# Reading a nanobody interface, side chain by side chain

A phenylalanine, set in a β-strand near isoleucines and a histidine, is the most distinctive residue of this site on a Bradyrhizobium multi-ubiquitin domain-containing protein. The binder is a nanobody. All structures and effects here are computed, and none has been confirmed by experiment.

Target sequence: MTSQAIEDTEKKPDDHGKDFVEVSIDGKPKSIHRGSYTLPDLKQALGVDASLDLDVIEKDGAFHTIGDNERTTVKEGEKFISHVKKGGSS

Starting nanobody: QVQLQESGGGLVQPGGSLRLSCAASGTIVSLSPMGWYRQAPGKERELVASIYRNDYTIYAESVEGRFTISRDNVKNTLYLQMNSLKPEDTAMYYCRDLRSNSWGQGTQVTVSS

A model of the two together, with the target as the first chain:
């Protein structure tokens, strides 16, 4: 990516609607910016408390718990579920 | 070990209704994400409906508004209420425990005009 000074003017007019996608978090619709997120940034964007675990539901209905160092690509229609970790070690 | 047993399938006319049941043992239906899948002849098995924590549910677009997934904690049973059935709904229907990835044997639903 080295197109020079022209990119200083690459404000993307009329791209606003494509920058945000609708996802769900715990069954509630949420509009967030599409793209790649760290787990802390994803929780912040979804309004999920940092202490909760976050799962993504896959097309076949299976789910995947997002790892601490895992990046997530958010796109239209992604479905997320938060859940409480067990309070203390036992 | 998880064991799942579907029932309630059968032959029904278009526009009719059926309720499928999935009796479970070795898992607690209210605490595990659960799903209904179907497989029509010559097609891959596909998700029909699933239910997660706090009764969050997902439906395939083709059944939304017509099918309802639910569960009964006392009977430890998962249900699929199917209304306004169409010939395209003809398939073998399977219950799945999404945590253990366990499947039932299936129950046949045939919608014939």
């Amino acid at each position: 990516m080295t197109s020079q000074a022209i990119e200083d003017t690459e404000k993307k007019p009329d791209d606003h609607g494509k920058d945000f996608v609708e996802v769900s978090i715990d069954g509630k619709p949420k509009s967030i910016h599409r793209g790649s997120y760290t787990l802390p940034d994803l929780k912040q964007a979804l309004g999920v408390d940092a202490s909760l675990d976050l799962d993504v539901i896959e097309k076949d209905g299976a789910f995947h718990t997002i790892g601490d160092n895992e990046r997530t690509t958010v796109k239209e229609g992604e479905k997320f579920i938060s859940h409480v970790k067990k309070g203390g070690s036992s | 070990q998880v064991q799942l047993q579907e029932s309630g399938g059968g032959l029904v006319q278009p526009g009719g209704s059926l309720r499928l049941s999935c009796a479970a043992s070795g898992t607690i239906v209210s605490l595990s994400p659960m799903g209904w899948y179907r497989q029509a002849p010559g097609k891959e098995r596909e998700l029909v409906a699933s239910i997660y924590r706090n009764d969050y549910t997902i439906y395939a677009e083709s059944v939304e508004g017509r099918f309802t997934i639910s569960r009964d904690n006392v009977k430890n049973t998962l249900y699929l209420q199917m209304n306004s059935l169409k010939p395209e709904d003809t398939a073998m229907y399977y219950c799945r425990d999404l945590r253990s990835n366990s499947w039932g044997q299936g129950t046949q639903v045939t919608v014939s005009s």

Numbering is sequential along each chain, without an antibody scheme. Substitutions are always in the binder, and each variant is built on and compared with the running best.

At the start, the binder's CDR2 lies against target I57, I81 and H83. Binder P33 meets target F63, and framework Y37 hydrogen-bonds to the backbone of target D60.

## Variant 1

Problem: What does N54→R + Y56→V + I58→L do in CDR2?

Solution: It is expected to enhance affinity and becomes the running best. N54 has no stable partner, whereas R54 forms a salt bridge with target D26 and hydrogen-bonds to target S82. Position 56 trades target G27 and I57 for D26, keeping I81, while L58 keeps target K79 but loses I57. The charge pair plausibly helps, though the substitutions share the credit.

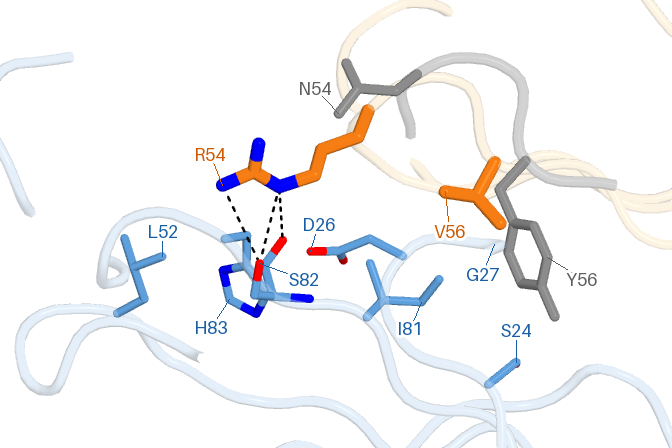
Y56→V and N54→R near target D26, I81 and S82, with old side chains gray, new ones orange and target residues blue. Only one of the repeated predictions is pictured each time, with dashes for its possible hydrogen bonds; some don't hold up in repeat predictions, and the text doesn't count them.

## Variant 2

Problem: How does Y52→K + R54→V + L98→I, spanning CDR2 and CDR3, fare?

Solution: Expected affinity falls sharply, and no reliable pose emerges. In the running best, Y52 rests on target I57 and I81 and hydrogen-bonds to the target G61 backbone, while L98 touches target G61 and F63. Lysine brings charge toward hydrophobic residues and valine cannot form a salt bridge, so several causes are possible.

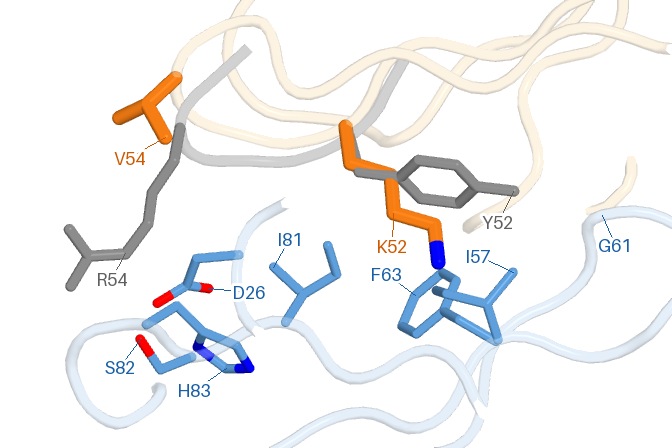
Y52→K and R54→V overlaid on the earlier pose, near target D26, I57 and I81.

## Variant 3

Problem: What about two small polar residues, Y52→N + R54→T?

Solution: The pair is expected to reduce affinity greatly, leaving the placement uncertain. Both can hydrogen-bond, but asparagine probably cannot cover the target's isoleucines, and threonine offers target D26 no charge.

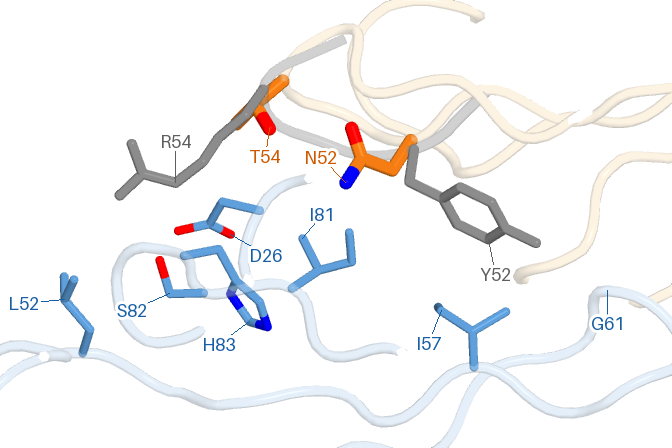
R54→T and Y52→N overlaid on the earlier pose, near target D26, I57 and I81.

## Variant 4

Problem: What follows from R54→G + V56→Y + L98→F?

Solution: A large loss of affinity is expected, with no dependable pose. Glycine removes the side chain that engages target D26 and S82, while rings add bulk by target I81 and F63. Their separate effects are unresolved.

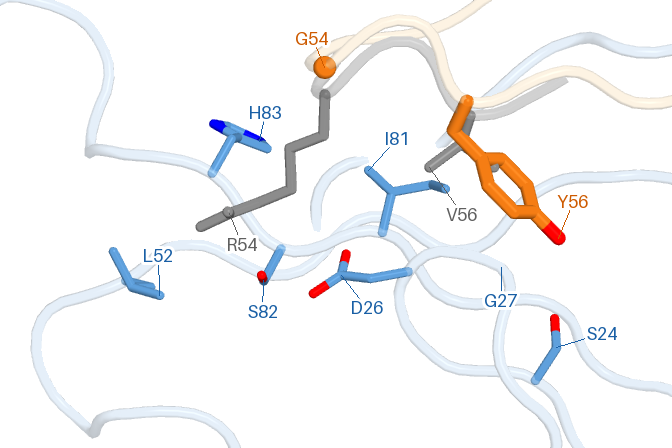
V56→Y and R54→G overlaid on the earlier pose, near target D26, I81 and S82.

## Variant 5

Problem: What does Y52→L do alone?

Solution: It is expected to reduce affinity severely, and the complex becomes uncertain. Leucine suits isoleucine neighbours chemically, but lacks tyrosine's flat ring and a hydroxyl for target G61. Hydrophobicity alone appears insufficient.

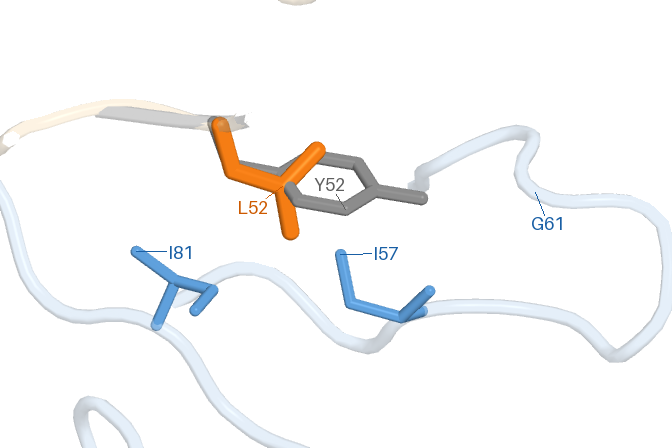
Y52→L overlaid on the earlier pose, beside target I57, G61 and I81.

## Variant 6

Problem: How does V56→L + L98→D compare?

Solution: Expected affinity drops steeply, without a trustworthy pose. Leucine lengthens the side chain against target D26 and I81, and aspartate puts charge where L98 meets target F63. Either could be responsible.

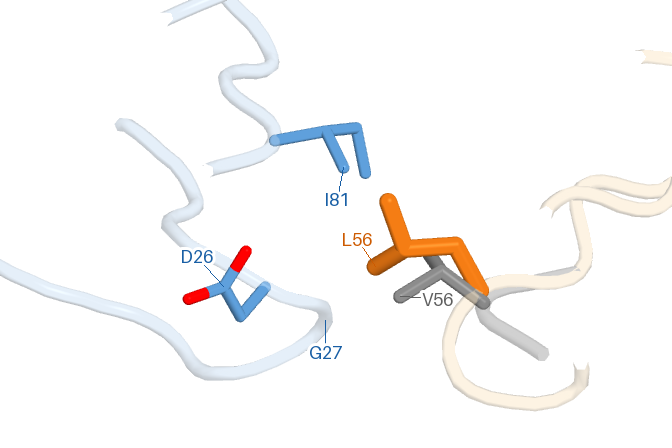
V56→L overlaid on the earlier pose, beside target D26, G27 and I81.

## Variant 7

Problem: What happens with V56→Y, a return to the starting residue?

Solution: The reversion is expected to reduce affinity. Tyrosine regains target G27 and I57 and keeps I81, but gives up D26, and binder R54 also stops packing against D26. Valine may therefore leave the arginine better seated.

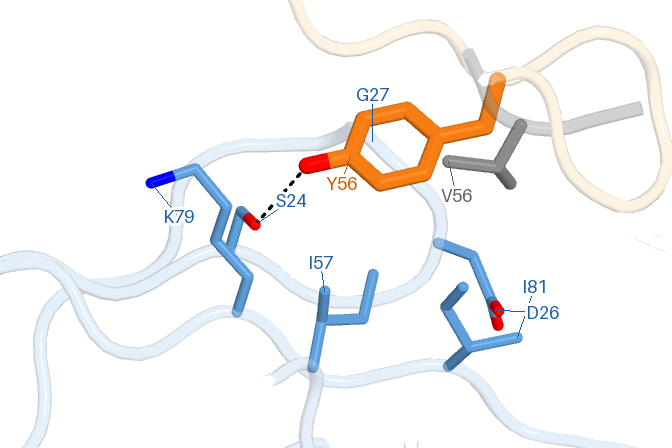
V56→Y among target D26, G27, I57 and I81.

## Variant 8

Problem: What is the effect of Y52→R + R99→G?

Solution: Affinity is expected to be far lower, and no pose is convincing. R99 in CDR3 only grazes target F63, so suspicion falls on exchanging Y52's ring for a charge beside the target's isoleucines, although glycine could also loosen CDR3.

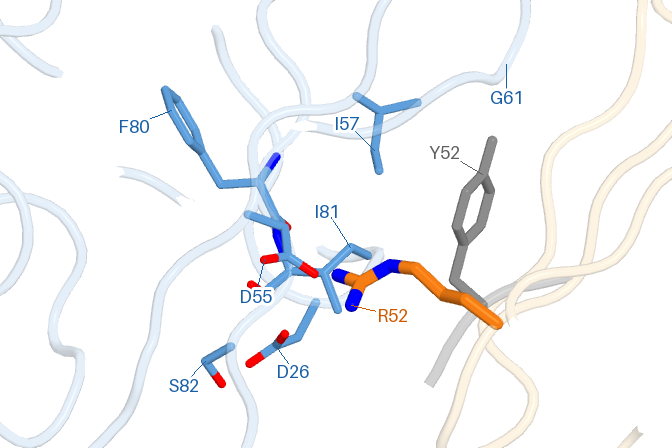
Y52→R overlaid on the earlier pose, near target D55, I57 and I81.

## Variant 9

Problem: How does the single substitution Y52→Q fare?

Solution: It is expected to reduce affinity heavily, with the binder's position unresolved. Glutamine can donate a hydrogen bond, but its flexible amide seems a poor replacement for a ring on target I57 and I81.

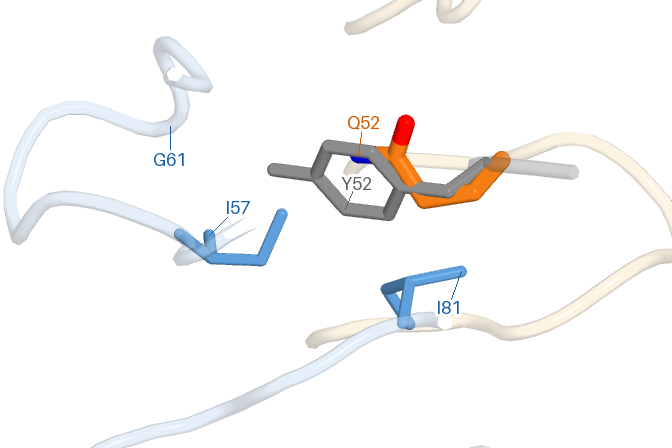
Y52→Q overlaid on the earlier pose, beside target I57, G61 and I81.

## Variant 10

Problem: What does I28→T + R53→P do across CDR1 and CDR2?

Solution: A major reduction in affinity is expected. Neither residue at position 28 makes a lasting contact. R53 lies against target H83, whereas proline merely brushes target I81. Binder Y37 and L58 also lose their packing on target D60 and K79, respectively, suggesting that proline's constrained backbone shifts the interface.

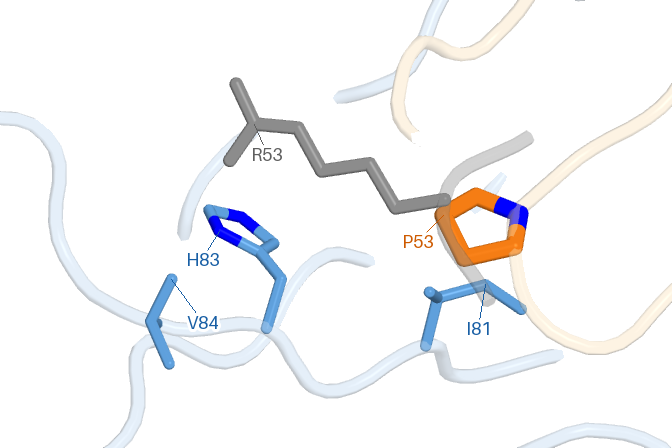
R53→P near target I81, H83 and V84.

## Variant 11

Problem: What comes of P33→A + Y52→L + R96→K?

Solution: Expected affinity is much lower, with no credible pose. Alanine offers target F63 less surface than proline, and lysine shortens a CDR3 residue that just reaches target D60. Y52→L is very damaging alone, so little is learned about the others.

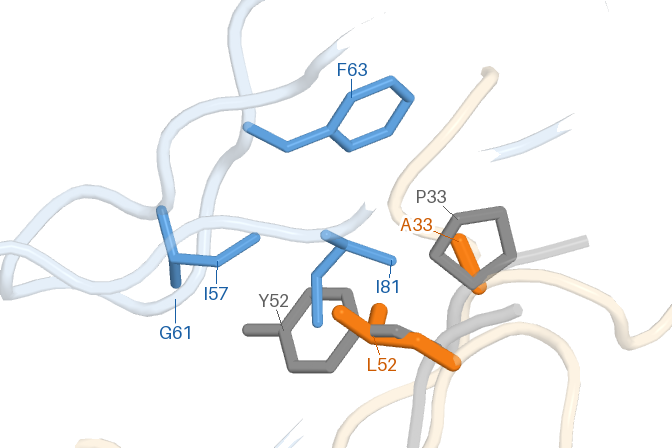
Y52→L and P33→A overlaid on the earlier pose, near target I57, F63 and I81.

## Variant 12

Problem: How about Y52→M + R53→E + L98→M?

Solution: These are expected to reduce affinity drastically, and the docking is unreliable. Methionine lacks Y52's hydroxyl, glutamate reverses the charge beside target H83, and position 98 becomes more flexible against target F63. No single cause is isolated.

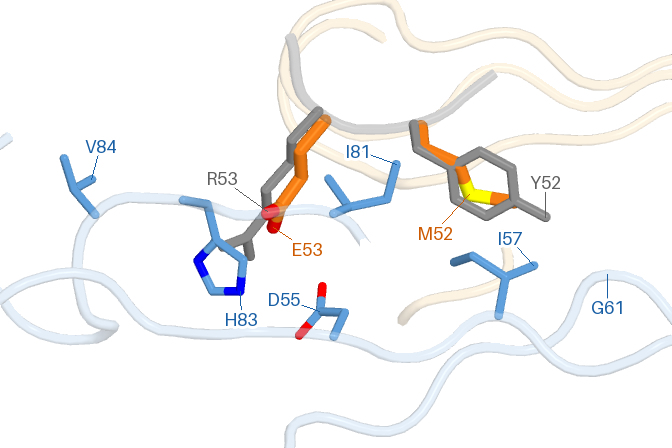
Y52→M and R53→E overlaid on the earlier pose, near target D55, I81 and H83.

## Variant 13

Problem: What does R53→F do by itself?

Solution: It is expected to enhance affinity and is carried forward. Phenylalanine keeps arginine's contact with target H83 and adds target F63. A nonpolar ring apparently suits the space by these two rings better than a flexible, charged chain.

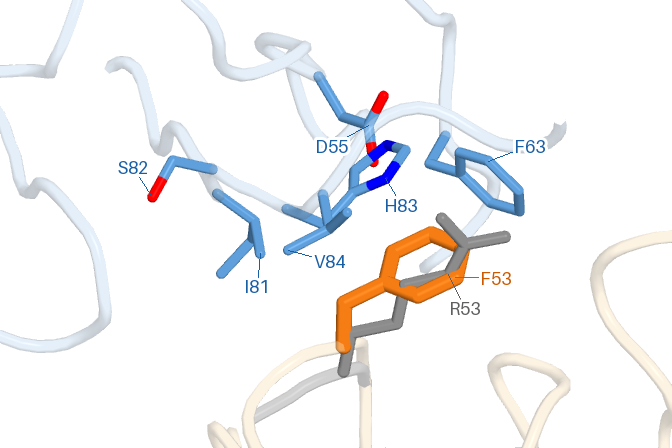
R53→F near target F63, I81 and H83.

## Variant 14

Problem: What is the result of Y52→T + R54→K?

Solution: Expected affinity declines sharply, and no pose stands out. Lysine preserves the charge facing target D26, but threonine is probably too short to span target I57 and I81. Whether lysine could replace R54 remains open.

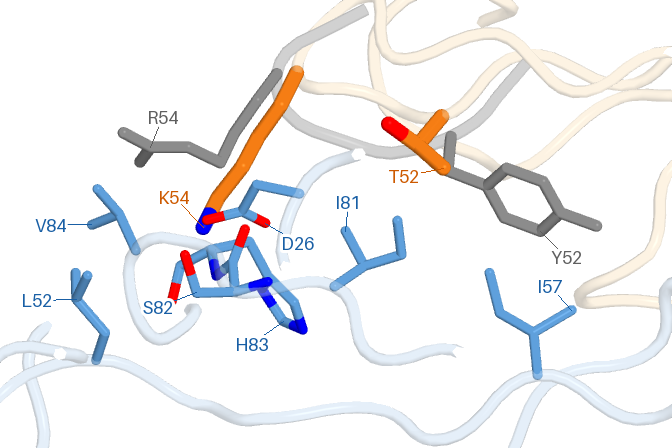
Y52→T and R54→K overlaid on the earlier pose, near target D26, I57 and I81.

## Variant 15

Problem: Where does P33→L + Y52→F + R99→L lead?

Solution: It is expected to reduce affinity greatly, leaving the pose in doubt. L99 removes a positive charge near target K86, but F52 has no hydroxyl for target G61, and L33 might crowd target F63. The hydroxyl's own contribution is unproven.

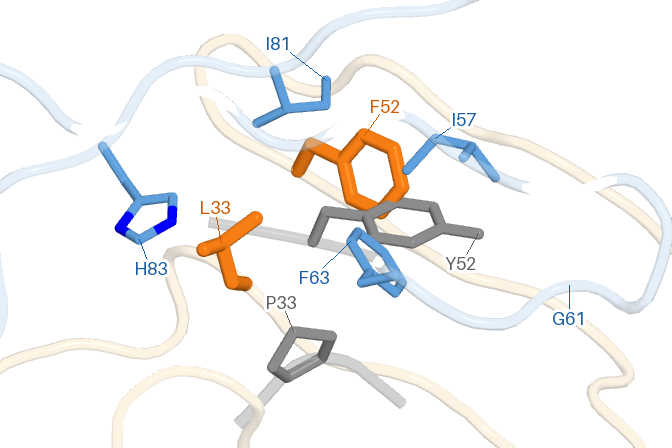
Y52→F and P33→L near target I57, G61, F63 and I81.

## Variant 16

Problem: What does L31→E + L98→Y do in CDR1 and CDR3?

Solution: Enhanced affinity is expected, making this the running best. L98 by now touches only target F63, while tyrosine covers G61, A62 and F63. L31 has no steady contact, and glutamate just reaches target K86. The ring's broader coverage seems the likelier cause, though neither substitution is tested alone.

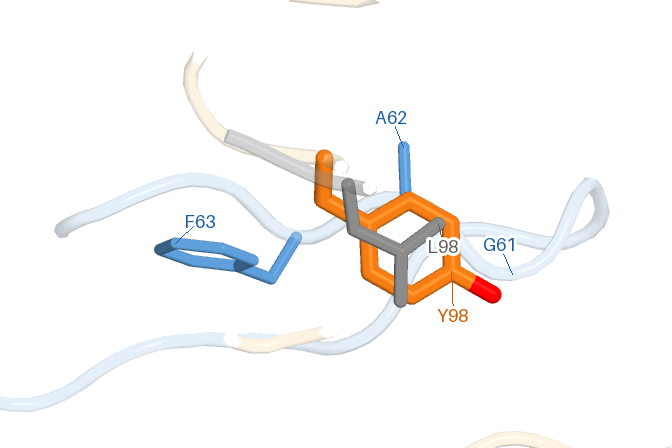
L98→Y along target G61, A62 and F63.

## Variant 17

Problem: What is the effect of trimming V56→A?

Solution: A steep fall in affinity is expected. Valine here contacts target D26, G27 and I81, while alanine holds none of them steadily, and binder R54 again loses its packing on D26. Together with variant 7, this suggests that an intermediate size fits best.

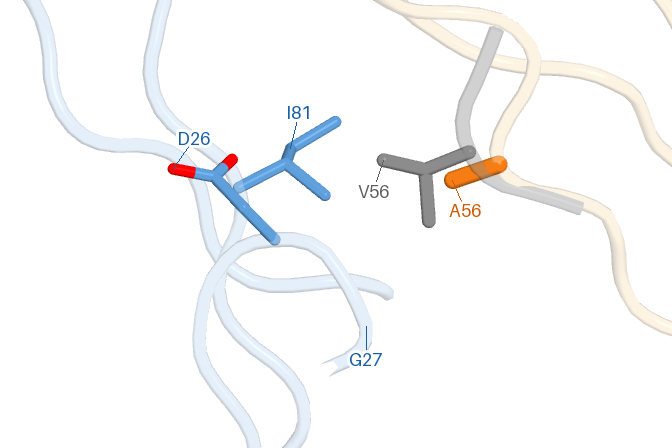
V56→A beside target D26, G27 and I81.

## Variant 18

Problem: How does E31→A + S50→H + F53→L fare?

Solution: The combination is expected to reduce affinity strongly, with no secure placement. Alanine drops a marginal contact with target K86, histidine adds bulk where S50 skims target G61, and leucine replaces the ring against target F63, I81 and H83. Crowding and lost packing are both plausible.

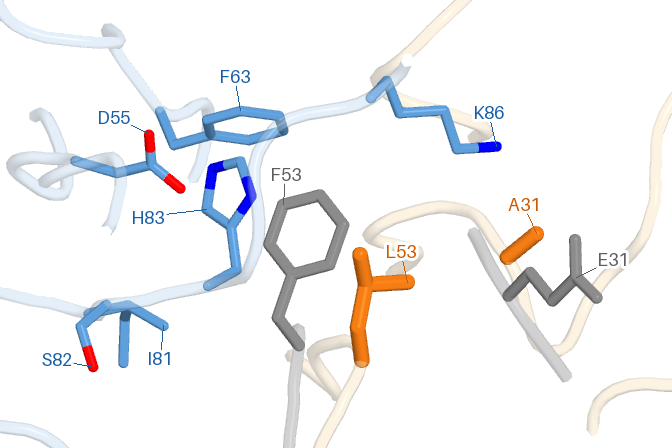
F53→L and E31→A overlaid on the earlier pose, near target F63, H83 and K86.

## Variant 19

Problem: What happens with Y52→L + Y98→F?

Solution: Expected affinity is far lower, and the pose is uncertain. Phenylalanine keeps a ring for target G61, A62 and F63, but leucine again removes Y52's ring and hydrogen bond. That alone could explain the result.

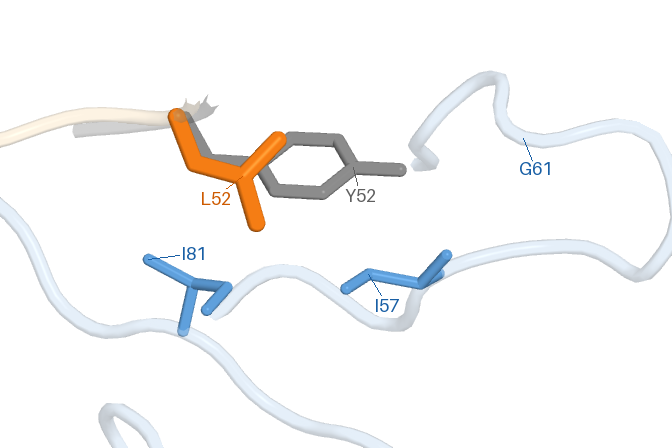
Y52→L overlaid on the earlier pose, beside target I57, G61 and I81.

## The overall best

Variant 16 is the overall best, carrying L31→E + R53→F + N54→R + Y56→V + I58→L + L98→Y. Its modelled interface is confident, and it is expected to have much higher affinity than the start.

Final nanobody: QVQLQESGGGLVQPGGSLRLSCAASGTIVSESPMGWYRQAPGKERELVASIYFRDVTLYAESVEGRFTISRDNVKNTLYLQMNSLKPEDTAMYYCRDYRSNSWGQGTQVTVSS

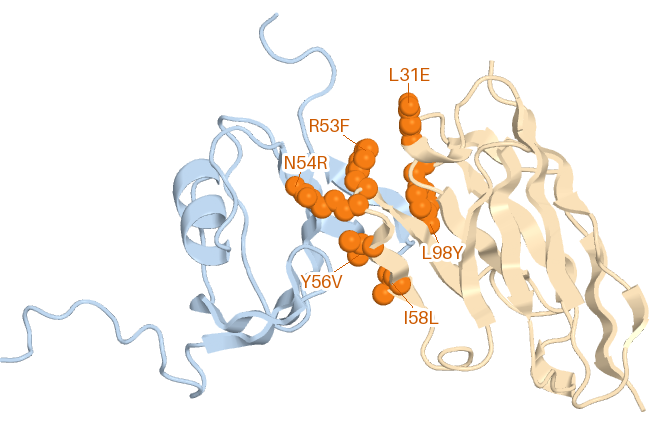
The final complex, with the target pale blue, the binder pale orange and side chains differing from the start as orange spheres.

## What this target wants

The predictions favor a CDR2 built around Y52, which covers target I57 and I81 and hydrogen-bonds to the target G61 backbone. Every variant replacing it fares far worse, although only leucine and glutamine are tested alone.

They also favor a ring at binder position 53 against target F63 and H83, and a compact, branched V56 against target I81. With less direct evidence, they support R54 for target D26 and S82, and Y98 along target G61 to F63. Binder P33 on target F63, L58 on target K79, and Y37 and R96 at target D60 complete the main contacts.

They argue against replacing Y52, against alanine or tyrosine at 56, and probably against proline at 53 or losing the charge at 54.